# Reading a nanobody interface on a cold-shock domain

An exposed tyrosine lies on a strand of the target, between a pair of phenylalanines and a loop bearing an arginine. The target is a cold-shock domain (CSD) protein from Candidatus Bathyarchaeota, and the binder is a nanobody. All structures and outcomes here come from computation: they are plausible, but untested.

Target sequence: MEVRGPLKGTVKRWLTGRGYGFIEPDEGEKEVFVHHSEIGGLYELKEGQRVEFEVQSTYRGPRAVNVKLEE

Starting nanobody: QVQLQESGGGLVQAGGSLRLSCAASGNVSSILETGWYRQAPGKERELVASITFDGITNYADSVKGRFTISRDNAKNTVYLQMNSLKPEDTAVYYCAAVTFGSASISLEGPEYYKYWGQGTQVTVSS

Structure prediction before any mutation:
């Protein structure tokens, strides 16, 4: 339930066809899991894209939510 | 900490069917994706099929329409139904998994999967 952000980062990987990827935050050490349900109308992300996002704690670990392309 | 055990391999005639099972134990709720890889003698391991924690499946082109990956959450088991088998499907089949914690590592190909079973032999005779 607790959400941290907004944060900025770079898409490190997007696993095409699997519906998820990982964001490398500008600050912090760990890449953050992102599920396709959190990228709105983007459908998929691409490696190297700059994004803004929030981090939500879950029972499976932290995940990126409300992901948008950085303007 | 996930353990994987394959079963269901064996000898089958071309055109036949087999179902492989991959039973998971340990911290199974942490599994992000489970995949089946195969390796024929002298060849690199190749992804056959994968299924994500939320049910998204992917298949190698060589098996599309013939193989189906599925999951039974009550048994923590992933299946690979293999129909219309060909001699070219002969290989050791490996179950592999990646967890949410391990998936943060920037690896590609089979190295993306941290946990592996011991493999089960599938032999398709002509």
């Amino acid at each position: 339930m607790e959400v941290r952000g907004p944060l900025k980062g770079t898409v490190k990987r997007w696993l095409t066809g699997r519906g998820y990827g990982f964001i490398e935050p500008d600050e912090g050490e760990k890449e953050v899991f992102v599920h396709h349900s959190e990228i709105g109308g983007l459908y998929e992300l691409k490696e190297g894209q700059r994004v803004e996002f929030e981090v939500q704690s879950t029972y499976r670990g932290p995940r990126a939510v409300n992901v948008k392309l950085e303007e | 900490q996930v353990q994987l055990q394959e079963s269901g391999g064996g000898l089958v005639q071309a055109g036949g069917s087999l179902r492989l099972s991959c039973a998971a134990s340990g911290n199974v709720s942490s599994i992000l994706e489970t995949g089946w890889y195969r390796q024929a003698p002298g060849k690199e391991r190749e992804l056959v099929a994968s299924i994500t924690f939320d049910g998204i499946t992917n298949y190698a082109d060589s098996v599309k329409g013939r193989f189906t990956i599925s999951r039974d959450n009550a048994k923590n088991t992933v299946y690979l139904q293999m129909n219309s088998l060909k001699p070219e499907d002969t290989a050791v089949y490996y179950c592999a998994a990646v967890t949410f914690g391990s998936a943060s590592i920037s690896l590609e190909g089979p190295e993306y999967y941290k946990y592996w079973g011991q493999g089960t032999q599938v032999t398709v005779s002509s």

Numbering runs sequentially along each chain, without an antibody scheme. At the start, the binder's CDR1 and CDR2 loops meet target R18, Y20, F33 and H35, while CDR3 spans target R13 to R60. Each candidate mutates the working design, the best binder so far, and is compared with it.

## L32G/D54Y

Problem: Is L32G/D54Y predicted to improve on the working design?

Solution: No, it is a step backward, with no reliable pose. Binder L32 in CDR1 packs against target Y20 and F33, and D54 in CDR2 hydrogen-bonds to target H35. Glycine removes the hydrophobic side chain, and tyrosine replaces a short acid with a bulky ring. Either could be responsible.

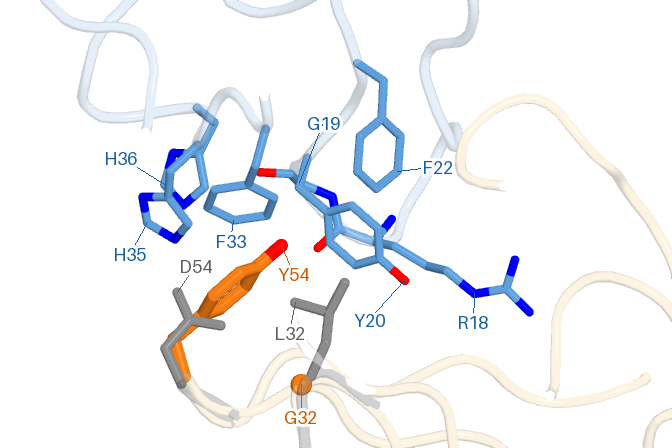
L32G/D54Y near target Y20, F33 and H35, with old side chains gray, new ones orange and target residues blue. Here and below, any dashes link polar atoms that lie close in one sampled model; the description keeps to bonds found in a majority of the models.

## E33K/E108H

Problem: Should E33K/E108H count as a predicted gain in binding?

Solution: No, it loses binding, and the model cannot place it confidently. Binder E33 forms a salt bridge with target R18 and a hydrogen bond with target Y20, so lysine probably brings repulsion. E108 in CDR3 only grazes target R13, though its replacement may also contribute.

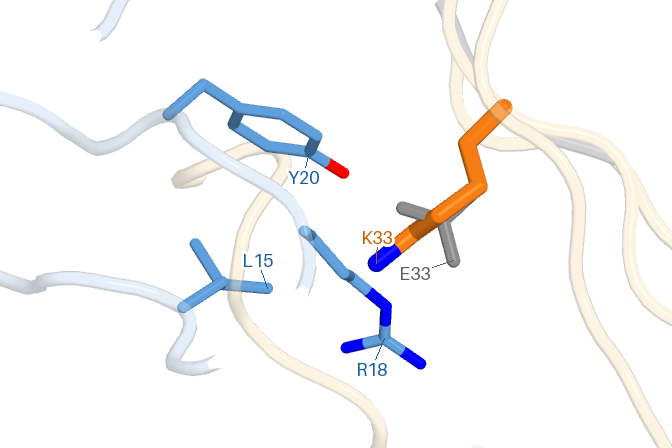
E33K beside target L15, R18 and Y20.

## G101F/I105A

Problem: Rate the predicted effect of G101F/I105A: helps, hurts or neutral?

Solution: It helps greatly and becomes the working design. In CDR3, G101 has no stable contact, whereas F101 packs on target R60 and G61. I105 only brushes target R13 and E31, but A105 forms backbone hydrogen bonds to both and nestles against target K12, R13 and F22. The smaller side chain plausibly lets the loop approach more closely, although the mutations share the credit. Binder Y112 loses its packing on target L15.

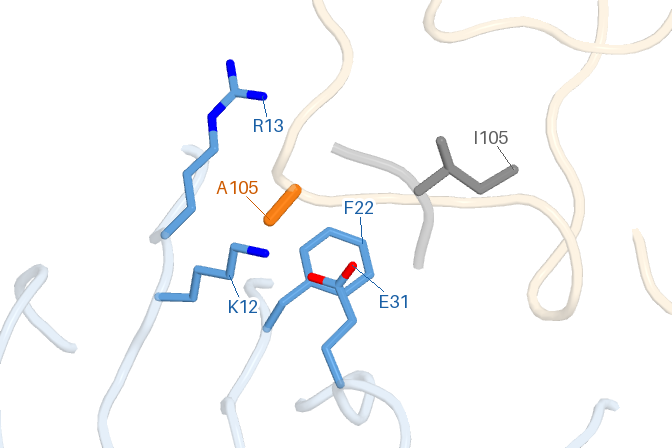
I105A among target K12, R13, F22 and E31.

## A105V/Y112R

Problem: Is A105V/Y112R expected to bind more tightly or more loosely?

Solution: Much more loosely, and no dependable pose emerges. Branched valine may crowd the spot where A105 meets target F22. Arginine replaces binder Y112, a hydrogen-bond partner of target Y20, and adds positive charge at an arginine-rich surface.

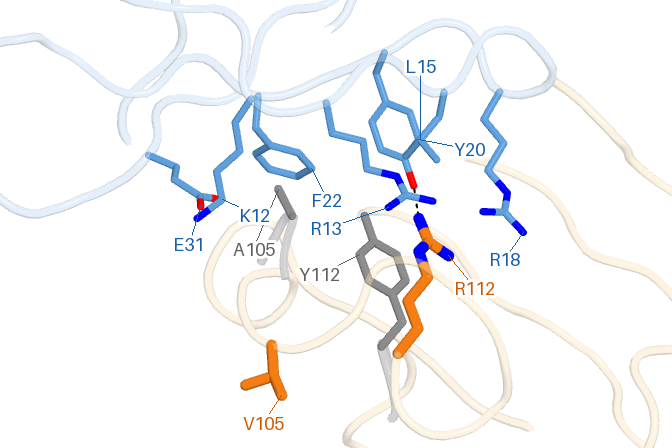
A105V/Y112R near target R13, R18, Y20 and F22.

## F53D/N58H

Problem: Claim: F53D/N58H is a better binder in the model. Agree or disagree?

Solution: Disagree; it is far worse, and its placement is uncertain. Binder F53 in CDR2 packs on target F33, H35 and R60, a broad surface that a small, charged aspartate is unlikely to cover. Histidine also replaces N58, which hydrogen-bonds to the backbone of target G17.

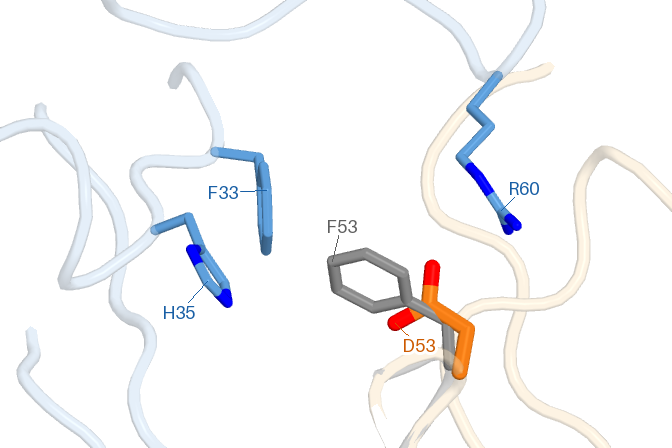
F53D beside target F33, H35 and R60.

## L32V/E33D

Problem: Would switching to L32V/E33D improve predicted binding?

Solution: No, it is a large setback. Binder V32 still packs on target Y20 and F33. D33 keeps the salt bridge and hydrogen bond, but its packing shifts from target R18 to Y20. Elsewhere some packing is gained, while binder A105 loses its backbone bond to target E31. Shorter side chains may alter how the binder sits, but the contacts explain little of the drop.

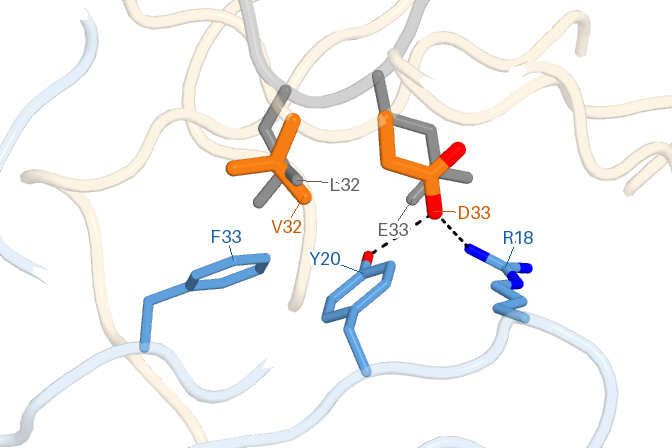
L32V/E33D against target R18, Y20 and F33.

## S29D/N58L/A105F

Problem: Does the model rate S29D/N58L/A105F an improvement?

Solution: No, it is a step backward. Binder D29 in CDR1 packs on target Y59 as serine does. L58 gives up the bond to target G17 and only skims R18. F105 still reaches target K12 and F22 but loses the backbone bond to E31, perhaps because the ring holds the loop away. A new bond from binder Y113 to target R18 does not compensate.

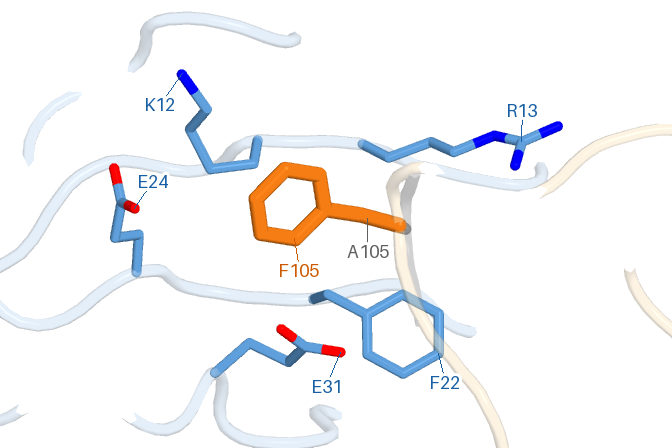
A105F among target K12, R13, F22 and E31.

## N58K/F100Y

Problem: Is N58K/F100Y a gain-of-binding candidate in the model?

Solution: No, it loses a great deal. Binder K58 drops the bond to target G17 and finds no lasting partner, possibly repelled by nearby R18. In CDR3, Y100 keeps phenylalanine's packing on target F33 and R60 and adds G61, though its hydroxyl may be costly to bury. Neither effect is isolated.

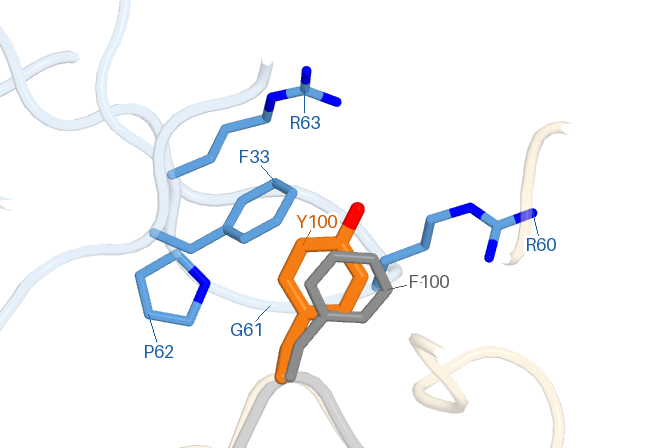
F100Y beside target F33, R60 and G61.

## S30D/L32S

Problem: In the model, does S30D/L32S help, hurt or change nothing?

Solution: It hurts badly, leaving no trustworthy pose. Binder S30 has only a glancing contact with target R60. The likelier cause is position 32, where a small, polar serine cannot cover target Y20 and F33 as leucine does.

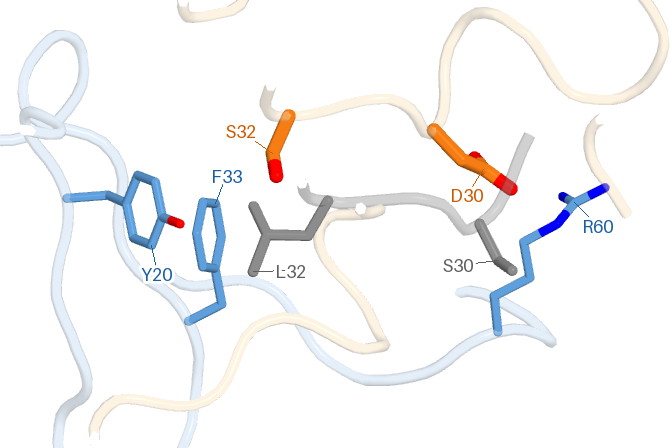
S30D/L32S near target Y20, F33 and R60.

## L32F/F101L/Y112K

Problem: Should we expect tighter or looser binding from L32F/F101L/Y112K?

Solution: Far looser, and the model settles on no pose. Phenylalanine may be too bulky for binder L32's place against target Y20 and F33. L101 removes the ring lying on target R60, and K112 trades tyrosine's bond to target Y20 for a flexible positive side chain. The blame cannot be divided.

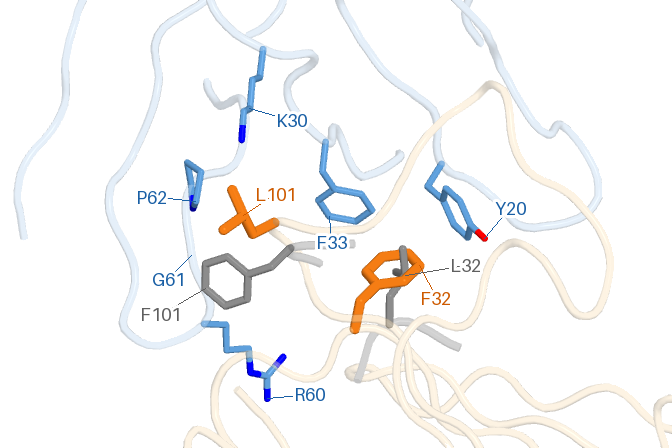
L32F/F101L near target Y20, F33, R60 and G61.

## E33W/I56L/A105Q

Problem: Claim: E33W/I56L/A105Q improves predicted binding. Agree or disagree?

Solution: Disagree; it is much worse and has no convincing pose. Tryptophan cannot make binder E33's salt bridge with target R18, and leucine reshapes I56, which packs on the same arginine. Glutamine probably overfills A105's niche beside target F22.

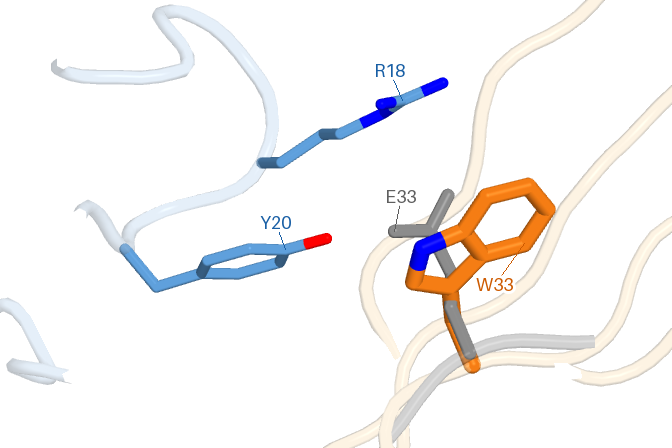
E33W beside target R18 and Y20.

## N58V/E108D

Problem: Would adopting N58V/E108D improve predicted binding?

Solution: Yes, and it becomes the working design. Binder V58 gives up the bond to target G17, lightly touching G17 and R18 instead, so that bond appears dispensable. E108 by this stage packs on target R13 and forms a salt bridge with it; the shorter D108 keeps just the bridge. The contacts do not explain the gain.

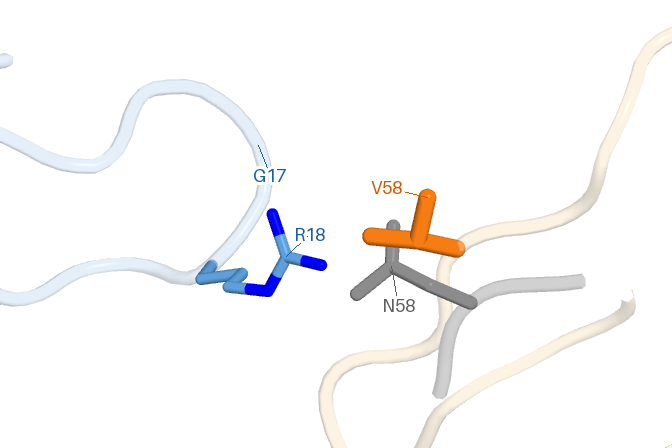
N58V beside target G17 and R18.

## A105F/Y112R

Problem: Is A105F/Y112R an improvement in computed binding?

Solution: No, it is a long step backward. Binder F105 keeps only target F22, losing alanine's other packing and backbone bonds. R112 still hydrogen-bonds to target Y20, but loses the packing Y112 now has on target L15 and Y20, and brings like charge close to R18. Crowding and repulsion probably both count.

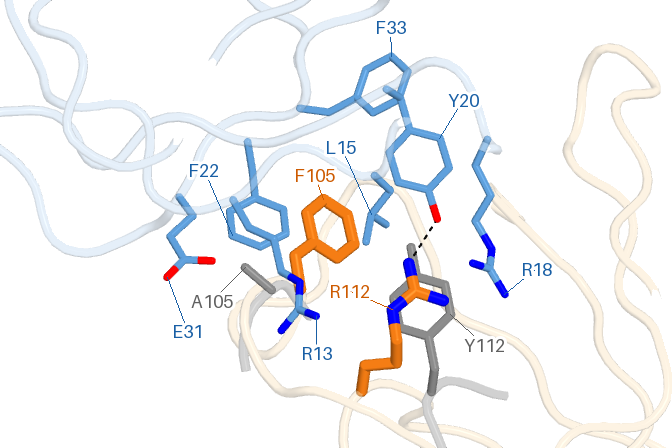
A105F/Y112R near target R13, R18, Y20 and F22.

## T57V/F100L

Problem: Should T57V/F100L be considered a gain in modelled binding?

Solution: No, it loses heavily. In CDR2, valine gives up T57's faint contact with target G17. Binder L100 stays on target F33 but leaves R60 for G61 and P62, and binder S29 loses a backbone bond to R60. A flat ring may hold that arginine better than leucine can.

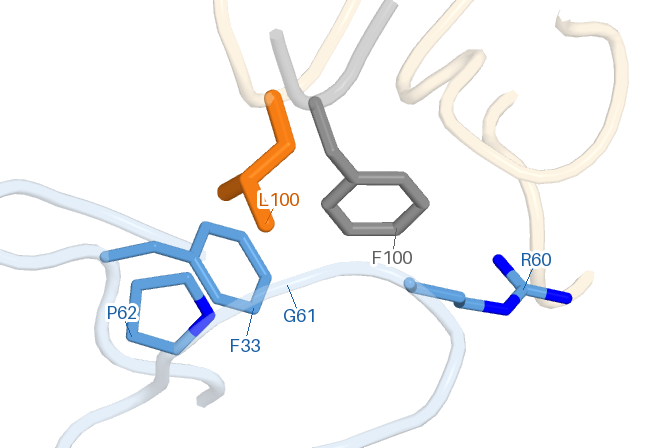
F100L among target F33, R60, G61 and P62.

## F101N/D108E

Problem: How does the model rate F101N/D108E: helps, hurts or neutral?

Solution: Neutral, so the working design stays. Binder N101 only grazes target R60, where phenylalanine packs. E108 loses the salt bridge with target R13, and binder A105 loses its backbone bond there. The contacts do not explain this tolerance, which hints that I105A supplied much of the earlier gain.

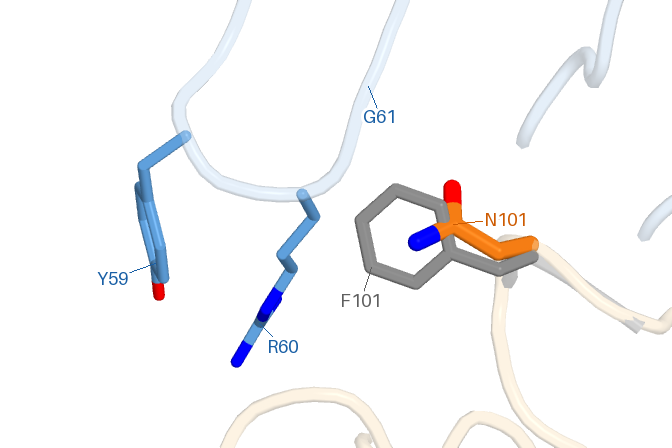
F101N near target Y59, R60 and G61.

## S29A/S50A/S102T

Problem: Is S29A/S50A/S102T predicted to bind more tightly or more loosely?

Solution: More tightly, and it becomes the working design. Direct contacts are unchanged: binder A29 keeps the backbone bond to target R60, A50 stays at the fringe of target R18, and T102 has no steady partner. However, binder V58 now packs on R18 and Y113 hydrogen-bonds to it, suggesting an indirect benefit.

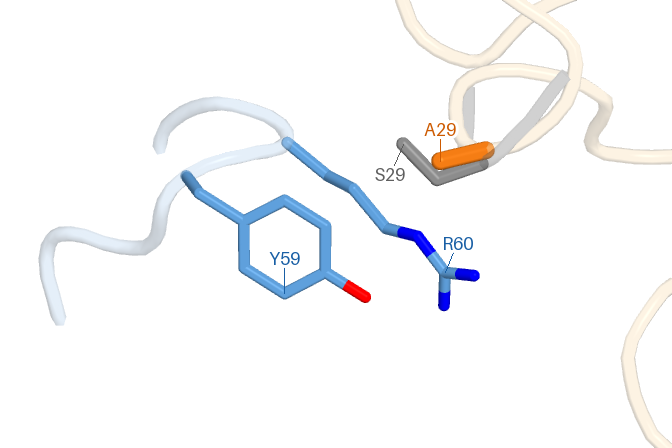
S29A beside target Y59 and R60.

## S104G/L107F

Problem: Claim: S104G/L107F is computed to bind better. Agree or disagree?

Solution: Disagree; it is far worse. Binder position 104 stays marginal, near target E31, while F107 loses leucine's backbone bond to target R13. Glycine's flexibility or the larger ring may unsettle CDR3, despite added packing on target Y59 and G61.

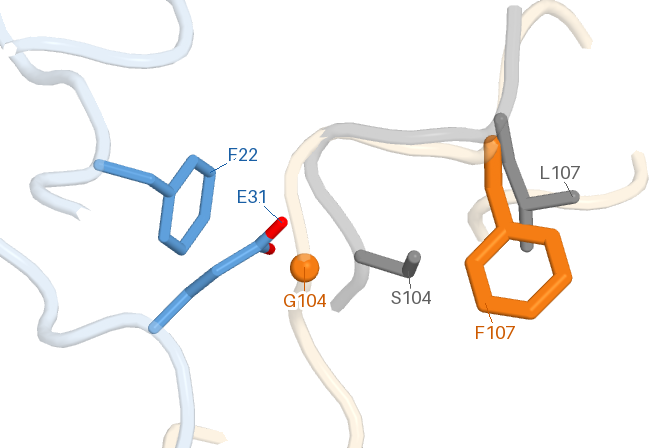
S104G/L107F near target F22 and E31.

## What this target wants

The best design carries S29A/S50A/N58V/G101F/S102T/I105A/E108D. It has a confidently modelled interface and is predicted to bind far better than the start.

Final nanobody: QVQLQESGGGLVQAGGSLRLSCAASGNVASILETGWYRQAPGKERELVAAITFDGITVYADSVKGRFTISRDNAKNTVYLQMNSLKPEDTAVYYCAAVTFFTASASLDGPEYYKYWGQGTQVTVSS

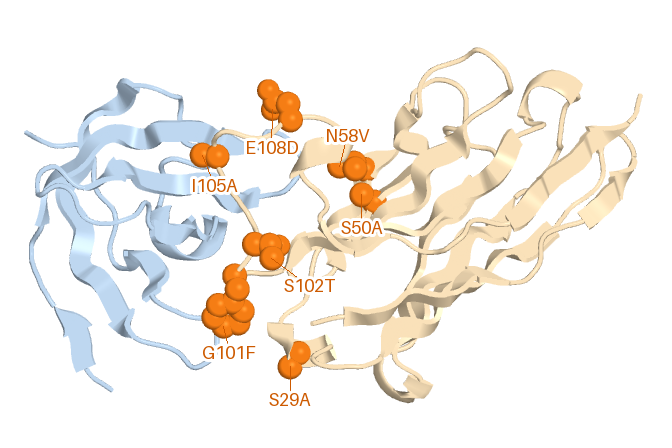
The final complex, with the target pale blue, the binder pale orange and the mutated side chains as orange spheres.

Because every candidate combines mutations, preferences at single positions are inferences. The predictions favor covering target Y20 and F33 with hydrophobic side chains: leucine at binder position 32, phenylalanine at 53 and 100, and tyrosine at 112. They favor glutamate at 33 to engage target R18 and Y20, supported by binder I56, V58 and Y113, and they retain binder D54 against target H35.

Along CDR3, they favor alanine at 105 against target K12, R13 and F22, with backbone bonds from binder A105 to target E31 and from binder L107 to target R13. Positions 101 and 108 appear more forgiving.

The predictions argue against positive charge at binder positions 33, 58 and 112, all near target R18, and against anything larger than alanine at 105. Even conservative changes at 32, 33 and 100 occur only in candidates predicted to bind much less well.